# Mutational analysis of a minibinder against a Streptomyces pyridoxamine 5'-phosphate oxidase family protein

The binder covers a largely nonpolar patch of strands and neighbouring loops on its target, a pyridoxamine 5'-phosphate oxidase family protein from Streptomyces.

Target sequence: MVQNNAFRALDRQECIGLLAKVPVGRVVYTRQALPAVLPVNFALDTDASVLLCTSATSDLVRAIDGSVVAFEGDEFDPVTRSGWSVVVTGRAAVVTDPAEHERLSRSGPGSWMPMRDEVFVRIASEVISGRELIGARAAL

Starting binder, 72 residues in three helices: SEEEYKMADEMAKKALPYLRKKGIGQARKVRASVMVELQDFSDELKEYMQKLLDEVIAEVDKEEKARKGISS

This is the structural model for those sequences.
């Protein structure tokens, strides 16, 4: 029998666990009435919100602060033809509390190069959904 | 600045063992996110970092393909 691929819906806890394993995702947002996608470093906070680190002067911050956005993380292996994709949808807000900012500077998402005007953006985990692609051999 | 180049060199040196563990797919995504982080840096530093990351990614790709028996 040949069963090439199967999709399985992931529950919330599975989605959170998978996102924790990858360092980069994509923010999907509206910029000037058009869809935009930007790859970003991220981390998950304890409430499963998505934390981004970026520059305070970036166009990203101005475009997403106060808005509902999507964040997508994934991992696919073309050899096994398996992987997963998770989308978090929620309101994005700049972290303004100085104590929160200090905490995130020590333990939150980092940048590969130092930023002069580092800020953090939190995307609330209002909706989390995900799918797993199960490779043909694994489906047996 | 010279300090920025030193930081870039140290970052690339640390990136290779990390990205080797994550695999080529994640390595390419990390490269994309780094270039976004650098958007406010000089064009000269961006070009330098791009070369370093391309070398890291090429090494990760080569090693992963050799492990899977794929040649590119």
């Amino acid at each position: 029998m040949v069963q090439n691929n199967a999709f399985r819906a992931l529950d919330r806890q599975e989605c959170i666990g998978l996102l924790a394993k990858v360092p980069v995702g994509r923010v999907v947002y509206t910029r000037q009435a058009l869809p935009a996608v930007l790859p970003v470093n991220f981390a998950l906070d304890t409430d499963a919100s998505v934390l981004l680190c970026t520059s305070a002067t970036s166009d990203l911050v101005r475009a997403i602060d106060g808005s509902v956005v999507a964040f997508e993380g994934d991992e696919f292996d073309p050899v096994t033809r398996s992987g997963w994709s998770v989308v978090v949808t929620g309101r994005a807000a700049v972290v303004t509390d100085p104590a929160e900012h200090e905490r995130l500077s020590r333990s939150g998402p980092g940048s590969w190069m130092p930023m002069r005007d580092e800020v953090f953006v939190r995307i609330a985990s209002e909706v989390i959904s995900g799918r797993e692609l199960i490779g043909a051999r694994a489906a047996l | 600045s010279e300090e920025e180049y030193k930081m870039a060199d140290e970052m690339a040196k640390k990136a290779l063992p990390y990205l080797r563990k994550k695999g080529i797919g994640q390595a390419r995504k990390v490269r994309a996110s780094v270039m976004v982080e650098l958007q406010d840096f000089s064009d000269e530093l961006k070009e330098y970092m791009q070369k370093l990351l391309d070398e890291v990614i090429a090494e990760v790709d080569k090693e992963e393909k050799a492990r899977k028996g794929i040649s590119s």

All structures and effects on binding described here are computed predictions, not laboratory measurements. Each variant is built on the best design so far, called the parent, and compared with it. Mutations always refer to the binder.

## 1. A32K and Q39M

Binder Ala32, in helix 2, rests on target Pro39, while binder loop residue Gln39 grazes target Ser58. Predicted recognition of the target is far poorer than in the parent, which is retained. No reliable pose emerges. Lysine may fit poorly in the starting arrangement, but the two effects cannot be separated.

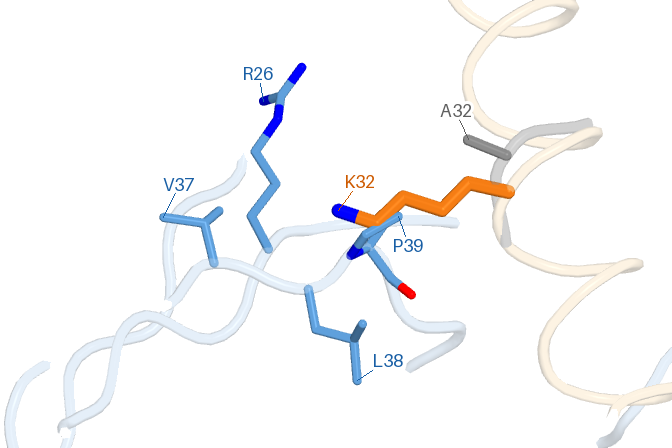
A32K overlaid on the parent's pose near target Leu38 and Pro39, with the old side chain gray, the new one orange and target residues blue. The close-ups each come from a single predicted structure, whose polar contacts are dashed; only those that persist from model to model count as bonds in the text.

## 2. L45W and I70Y

In binder helix 3, Leu45 has no consistent target contact and Ile70 only brushes target Val79. Predicted binding is sharply down. The binder cannot be placed reliably, which the parent's sparse contacts here do not explain.

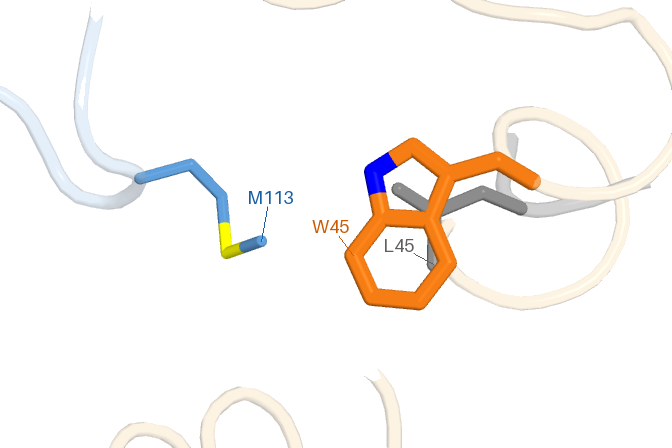
L45W overlaid on the parent's pose, with target Met113.

## 3. E37R and F41P

Binder Glu37, in helix 2, hydrogen-bonds to target Asn41 and the backbone of target Trp112 and Met113. Binder loop residue Phe41 skims target Met113 and Pro114. The variant is a predicted regression from the parent. Its pose is uncertain; arginine may disturb the hydrogen bonds, or proline may distort the loop.

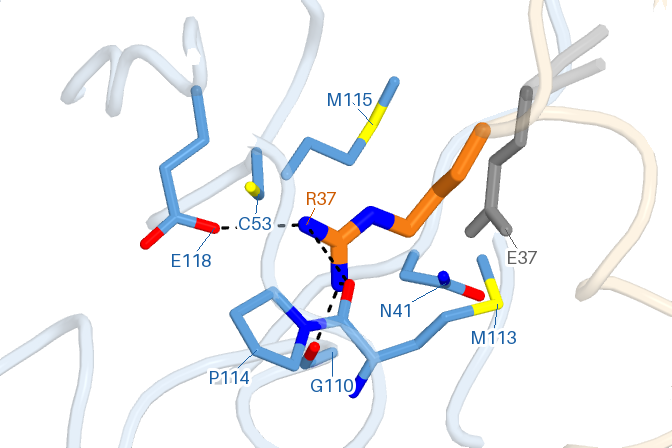
E37R with target Asn41, Met113, Met115 and Glu118.

## 4. A8L and F41L

Binder Ala8, in helix 1, and Phe41 both lie at the fringe of target Met113. The pair appears detrimental to modelled binding. No dependable pose is available to show why.

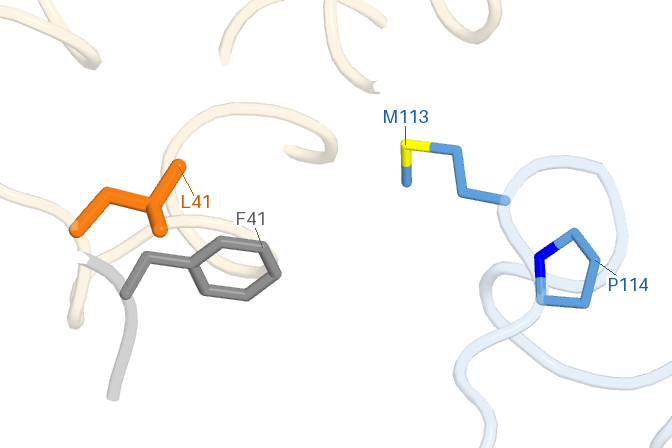
F41L beside target Met113 and Pro114.

## 5. Y18F and V36E

Binder Tyr18, in helix 1, leans on target Trp112, and binder Val36, in helix 2, covers target Leu38 and Pro39. Computationally, this variant binds much less favorably than the parent. Its placement is unresolved, but a carboxylate against nonpolar side chains is a plausible cost.

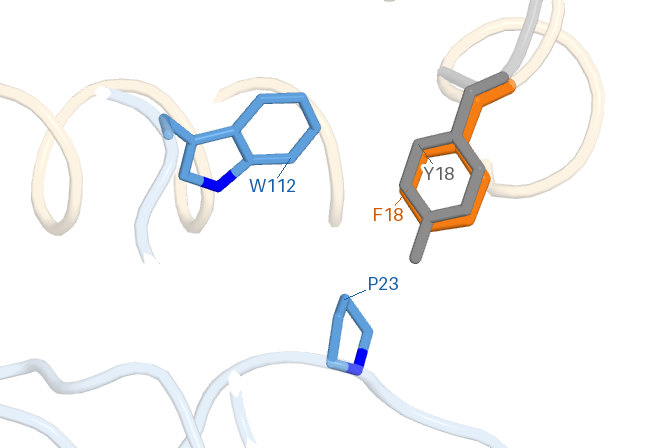
Y18F overlaid on the parent's pose, with target Pro23 and Trp112.

## 6. A32V and L45M

Binder Ala32 meets target Pro39, whereas binder Leu45 has no regular partner on the target. Predicted recognition is poorer than in the parent. The pose is unsettled; β-branched valine may suit helix 2 less well than alanine.

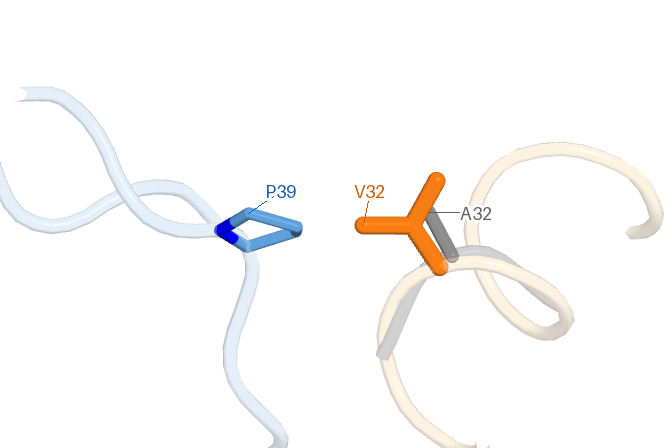
A32V overlaid on the parent's pose, with target Pro39.

## 7. V30N and K68A

Binder Val30, in helix 2, touches target Val24 and Trp112. Binder Lys68, in helix 3, forms a salt bridge with target Asp77 and contacts target Val79. Predicted binding is essentially flat, and the parent stays.

The pose shifts: binder Asn30 keeps only target Trp112, and binder Ala68, Lys22 and Gln26 lose contacts. New contacts from binder Lys14, Ala15 and Phe41 to target residues 111–113 may compensate.

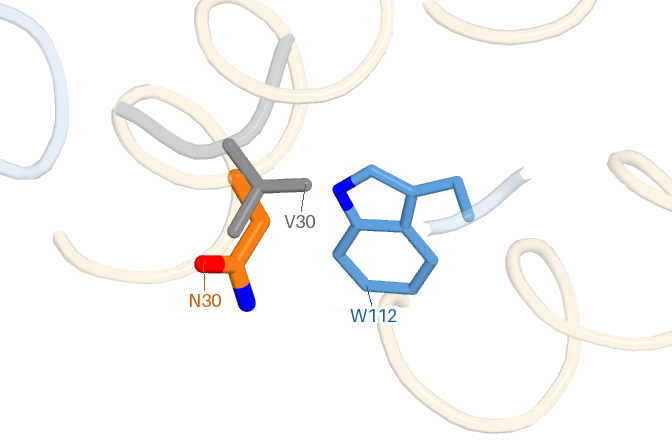
V30N beside target Trp112, with the parent overlaid on the new pose.

## 8. A8L and Q26E

Binder Ala8 grazes target Met113, while binder Gln26, in helix 2, contacts target Val22 and hydrogen-bonds to the backbone of target Asp74. The prediction is a large regression from the parent. No clear pose results. Target Asp74 and Glu75 may repel the glutamate, although A8L also features in unfavorable variant 4.

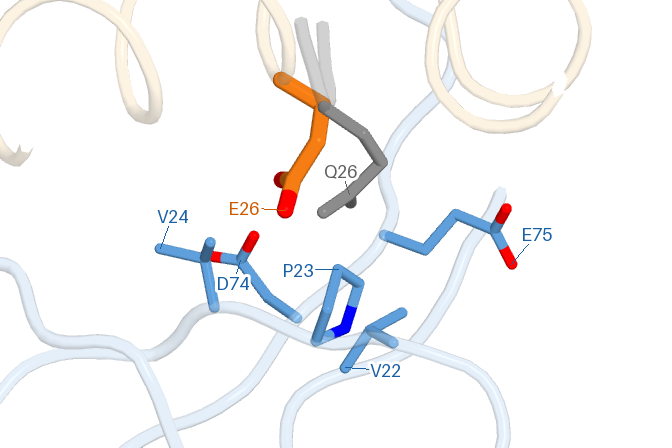
Q26E with target Val22, Asp74 and Glu75.

## 9. A15V and V34T

Binder Ala15, in helix 1, just reaches target Trp112, and binder Val34, in helix 2, sits against it. These mutations appear detrimental to predicted binding, so the starting design remains the parent. The pose is uncertain, but threonine's hydroxyl may be unwelcome against the indole ring.

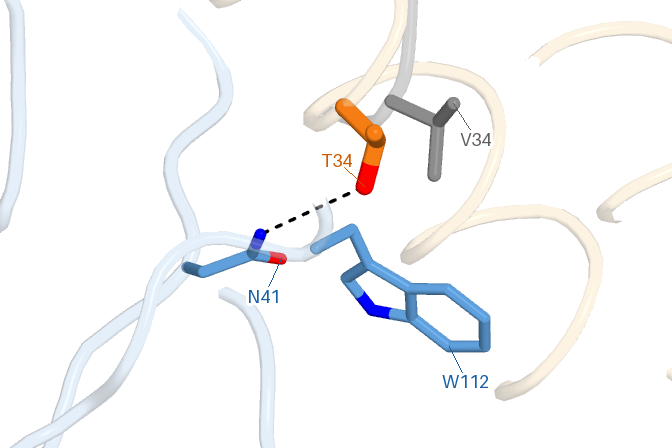
V34T with target Asn41 and Trp112.

## 10. A15V and Q39M

Binder Ala15 and Gln39 make only glancing contact with target Trp112 and Ser58, respectively. Computationally, the variant binds far more favorably and becomes the parent.

In a shifted pose, binder Val15 presses against target Trp112, and binder Met39 against target Leu38 and Pro39. Binder Lys14 gains contact with target Trp112 and a hydrogen bond to the target Ser111 backbone, while binder Lys22 and Gln26 lose contacts. Better nonpolar coverage probably explains the gain. Variant 9 shares A15V, so its partner mutation matters.

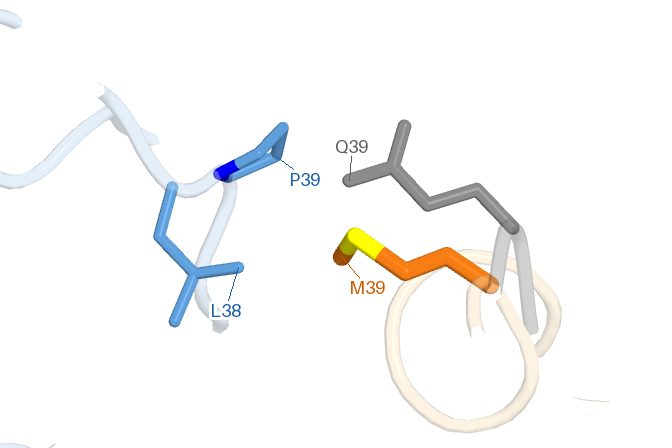
Q39M near target Leu38 and Pro39, with the previous parent overlaid on the new pose.

## 11. V30A and V36Q

Binder Val30 now contacts target Trp112, and binder Val36 covers target Val24, Pro39 and Val40. Modelled recognition is far poorer than in the parent. No trustworthy pose is found; trimming one valine and making the other polar probably weakens hydrophobic packing.

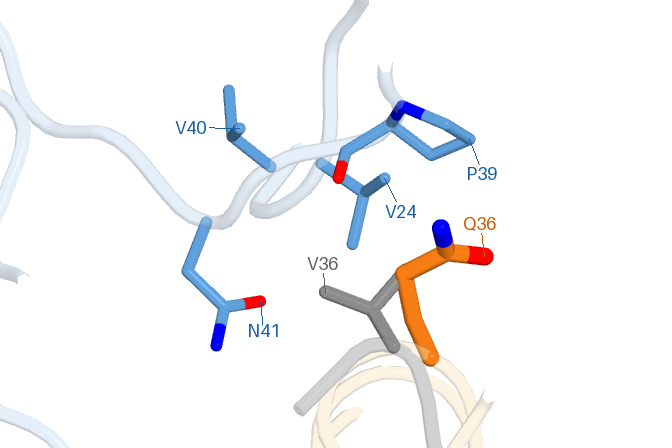
V36Q overlaid on the parent's pose, with target Val24, Pro39 and Val40.

## 12. V30I and S33I

Binder Val30 adjoins target Trp112, while binder Ser33, in helix 2, hydrogen-bonds to target Asn41 and Trp112. Predicted binding falls steeply. The pose is undetermined, but isoleucine lacks serine's hydroxyl and may crowd this polar site.

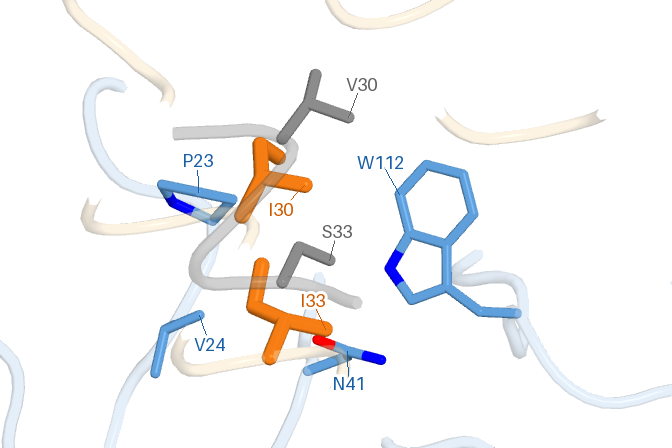
S33I and V30I with target Val24, Asn41 and Trp112.

## 13. V30I and V34L

Binder Val30 and Val34 both lie against target Trp112. The computed result is a regression from the parent. Both larger residues keep that contact, and binder Val36 additionally reaches target Asn41. The contacts do not explain the decline, though crowding is possible.

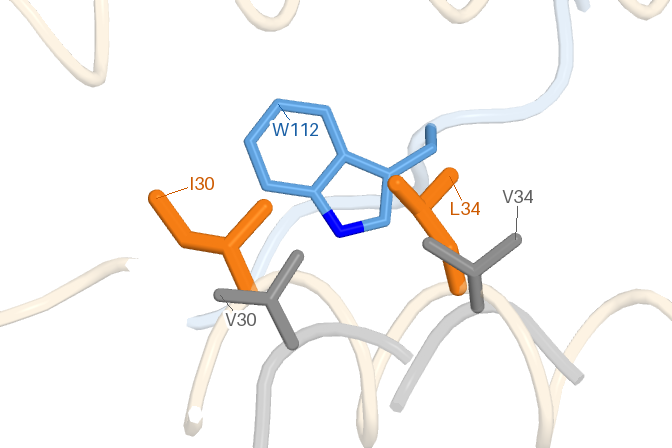
V30I and V34L beside target Trp112.

## 14. Y18F and E37K

Binder Tyr18 touches target Trp112, and binder Glu37 hydrogen-bonds to target Asn41 and the backbone of target Trp112 and Met113. The pair appears largely inconsequential for predicted binding and is not carried forward.

Binder Phe18 keeps the ring contact. Binder Lys37 hydrogen-bonds to the backbone of target Gly110 and Met113 and forms a salt bridge with target Glu118. These and other gains may offset contacts lost by binder Met7 and Met11.

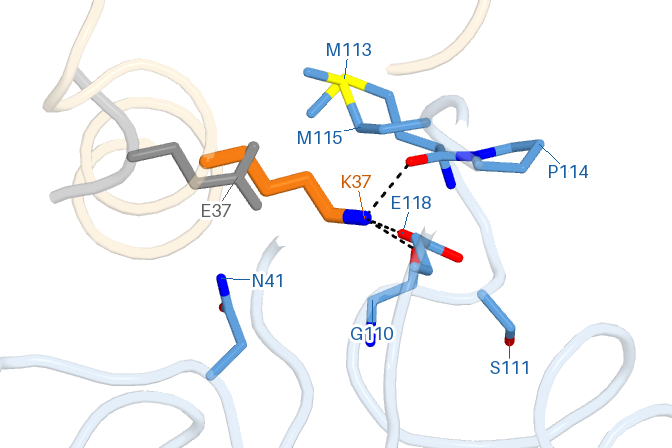
E37K with target Gly110, Met113, Met115 and Glu118.

## 15. P17A and A32K

Binder Pro17, in helix 1, makes no lasting target contact, and binder Ala32 now brushes target Val24. Computationally, this variant binds more favorably and becomes the parent.

Binder Lys32 lies against target Val24, binder Ser33 adds packing with target Trp112, and binder Ala17 stays off the interface. Removing proline may steady helix 1, and the shifted pose may accommodate lysine better than in variant 1. Neither contribution is isolated.

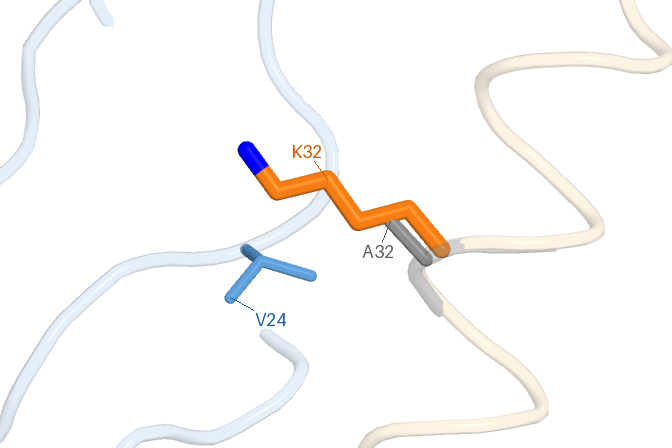
A32K beside target Val24.

## 16. V15F and E37D

Binder Val15 abuts target Trp112, while binder Glu37 hydrogen-bonds to target Asn41, Ser111 and the adjoining loop backbone. Predicted recognition is far poorer than in the parent. No reliable pose remains; phenylalanine may be too bulky, or aspartate too short to span these partners.

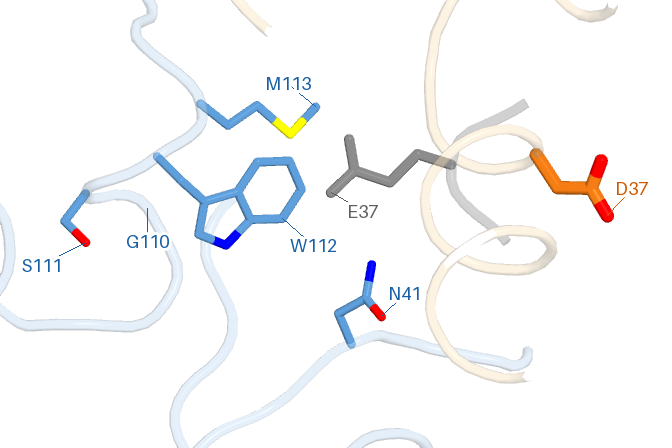
E37D with target Asn41, Ser111, Trp112 and Met113.

## 17. K29N and E37N

Binder Lys29, in helix 2, hydrogen-bonds to the target Lys21 backbone and touches target Pro23. Binder Glu37 links target Asn41 to target residues 111–113. Predicted binding is down.

Binder Asn29 preserves both contacts, but binder Asn37 hydrogen-bonds only to the target Trp112 backbone. The thinner network is the likelier cause.

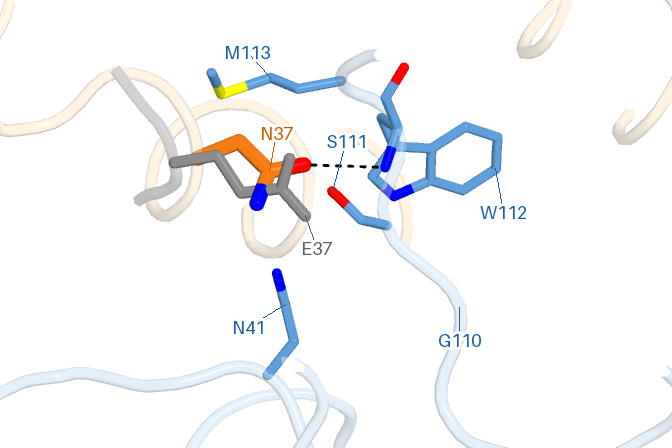
E37N with target Asn41, Ser111, Trp112 and Met113.

## 18. M11Y and F41A

Binder Met11, in helix 1, contacts target Trp112 and Met113, and binder Phe41 also meets the latter. The variant is a large predicted regression.

Binder Tyr11 keeps both partners, but binder Ala41 loses contact and binder Lys14 loses its hydrogen bond to target Ser111. Uncovering the target methionine, or displacement by the bulkier tyrosine, may be responsible.

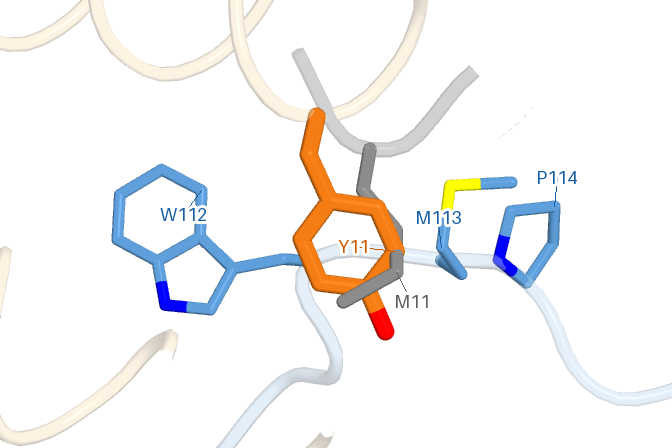
M11Y with target Trp112, Met113 and Pro114.

## 19. Y18V and L38I

Binder Tyr18 rests on target Trp112, and binder Leu38, in helix 2, skims target Met113. The mutations appear to matter little for predicted binding, and the parent is kept. Binder Val18 still reaches the tryptophan, while binder Ile38 makes no consistent contact, suggesting that position 18 need not be aromatic.

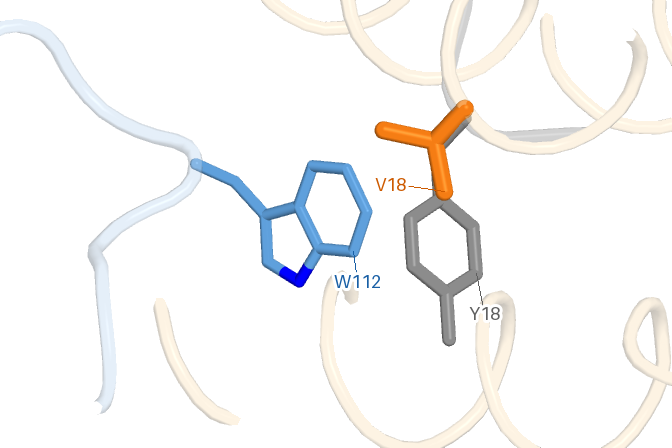
Y18V beside target Trp112.

## Final design and target preferences

The best design is variant 15, carrying A15V, P17A, A32K and Q39M. Its interface is confidently modelled, and its predicted binding is far better than that of the starting design.

Final sequence: SEEEYKMADEMAKKVLAYLRKKGIGQARKVRKSVMVELMDFSDELKEYMQKLLDEVIAEVDKEEKARKGISS

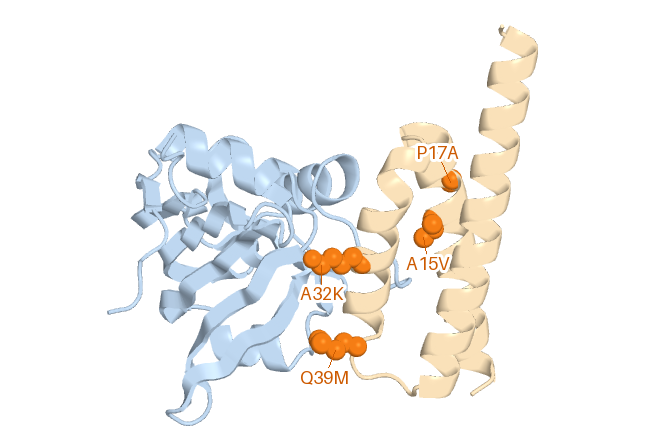
The final complex, with the target pale blue, the binder pale orange and side chains that differ from the start as orange spheres.

The predictions favor a close-fitting, mostly nonpolar pocket around target Trp112, formed by binder Met11, Lys14, Val15, Tyr18, Val30 and Val34. Position 18 appears to tolerate other hydrophobic residues. Binder Met7 and Phe41 cover target Met113, while binder Lys32, Val36 and Met39 supply aliphatic surface to the patch around target Val24 and Pro39.

For the polar contacts around target Asn41, they favor a small hydroxyl residue at binder position 33 and a long hydrogen-bonding side chain at 37. Glutamate serves there, with lysine comparable in one pairing.

Because all mutations come in pairs, individual liabilities remain inferences. The predictions favor avoiding polar replacements at binder positions 34 and 36, side chains larger than valine at 15, 30 and 34, bulk at 33, shortening at 37, and loss of the phenyl ring at 41.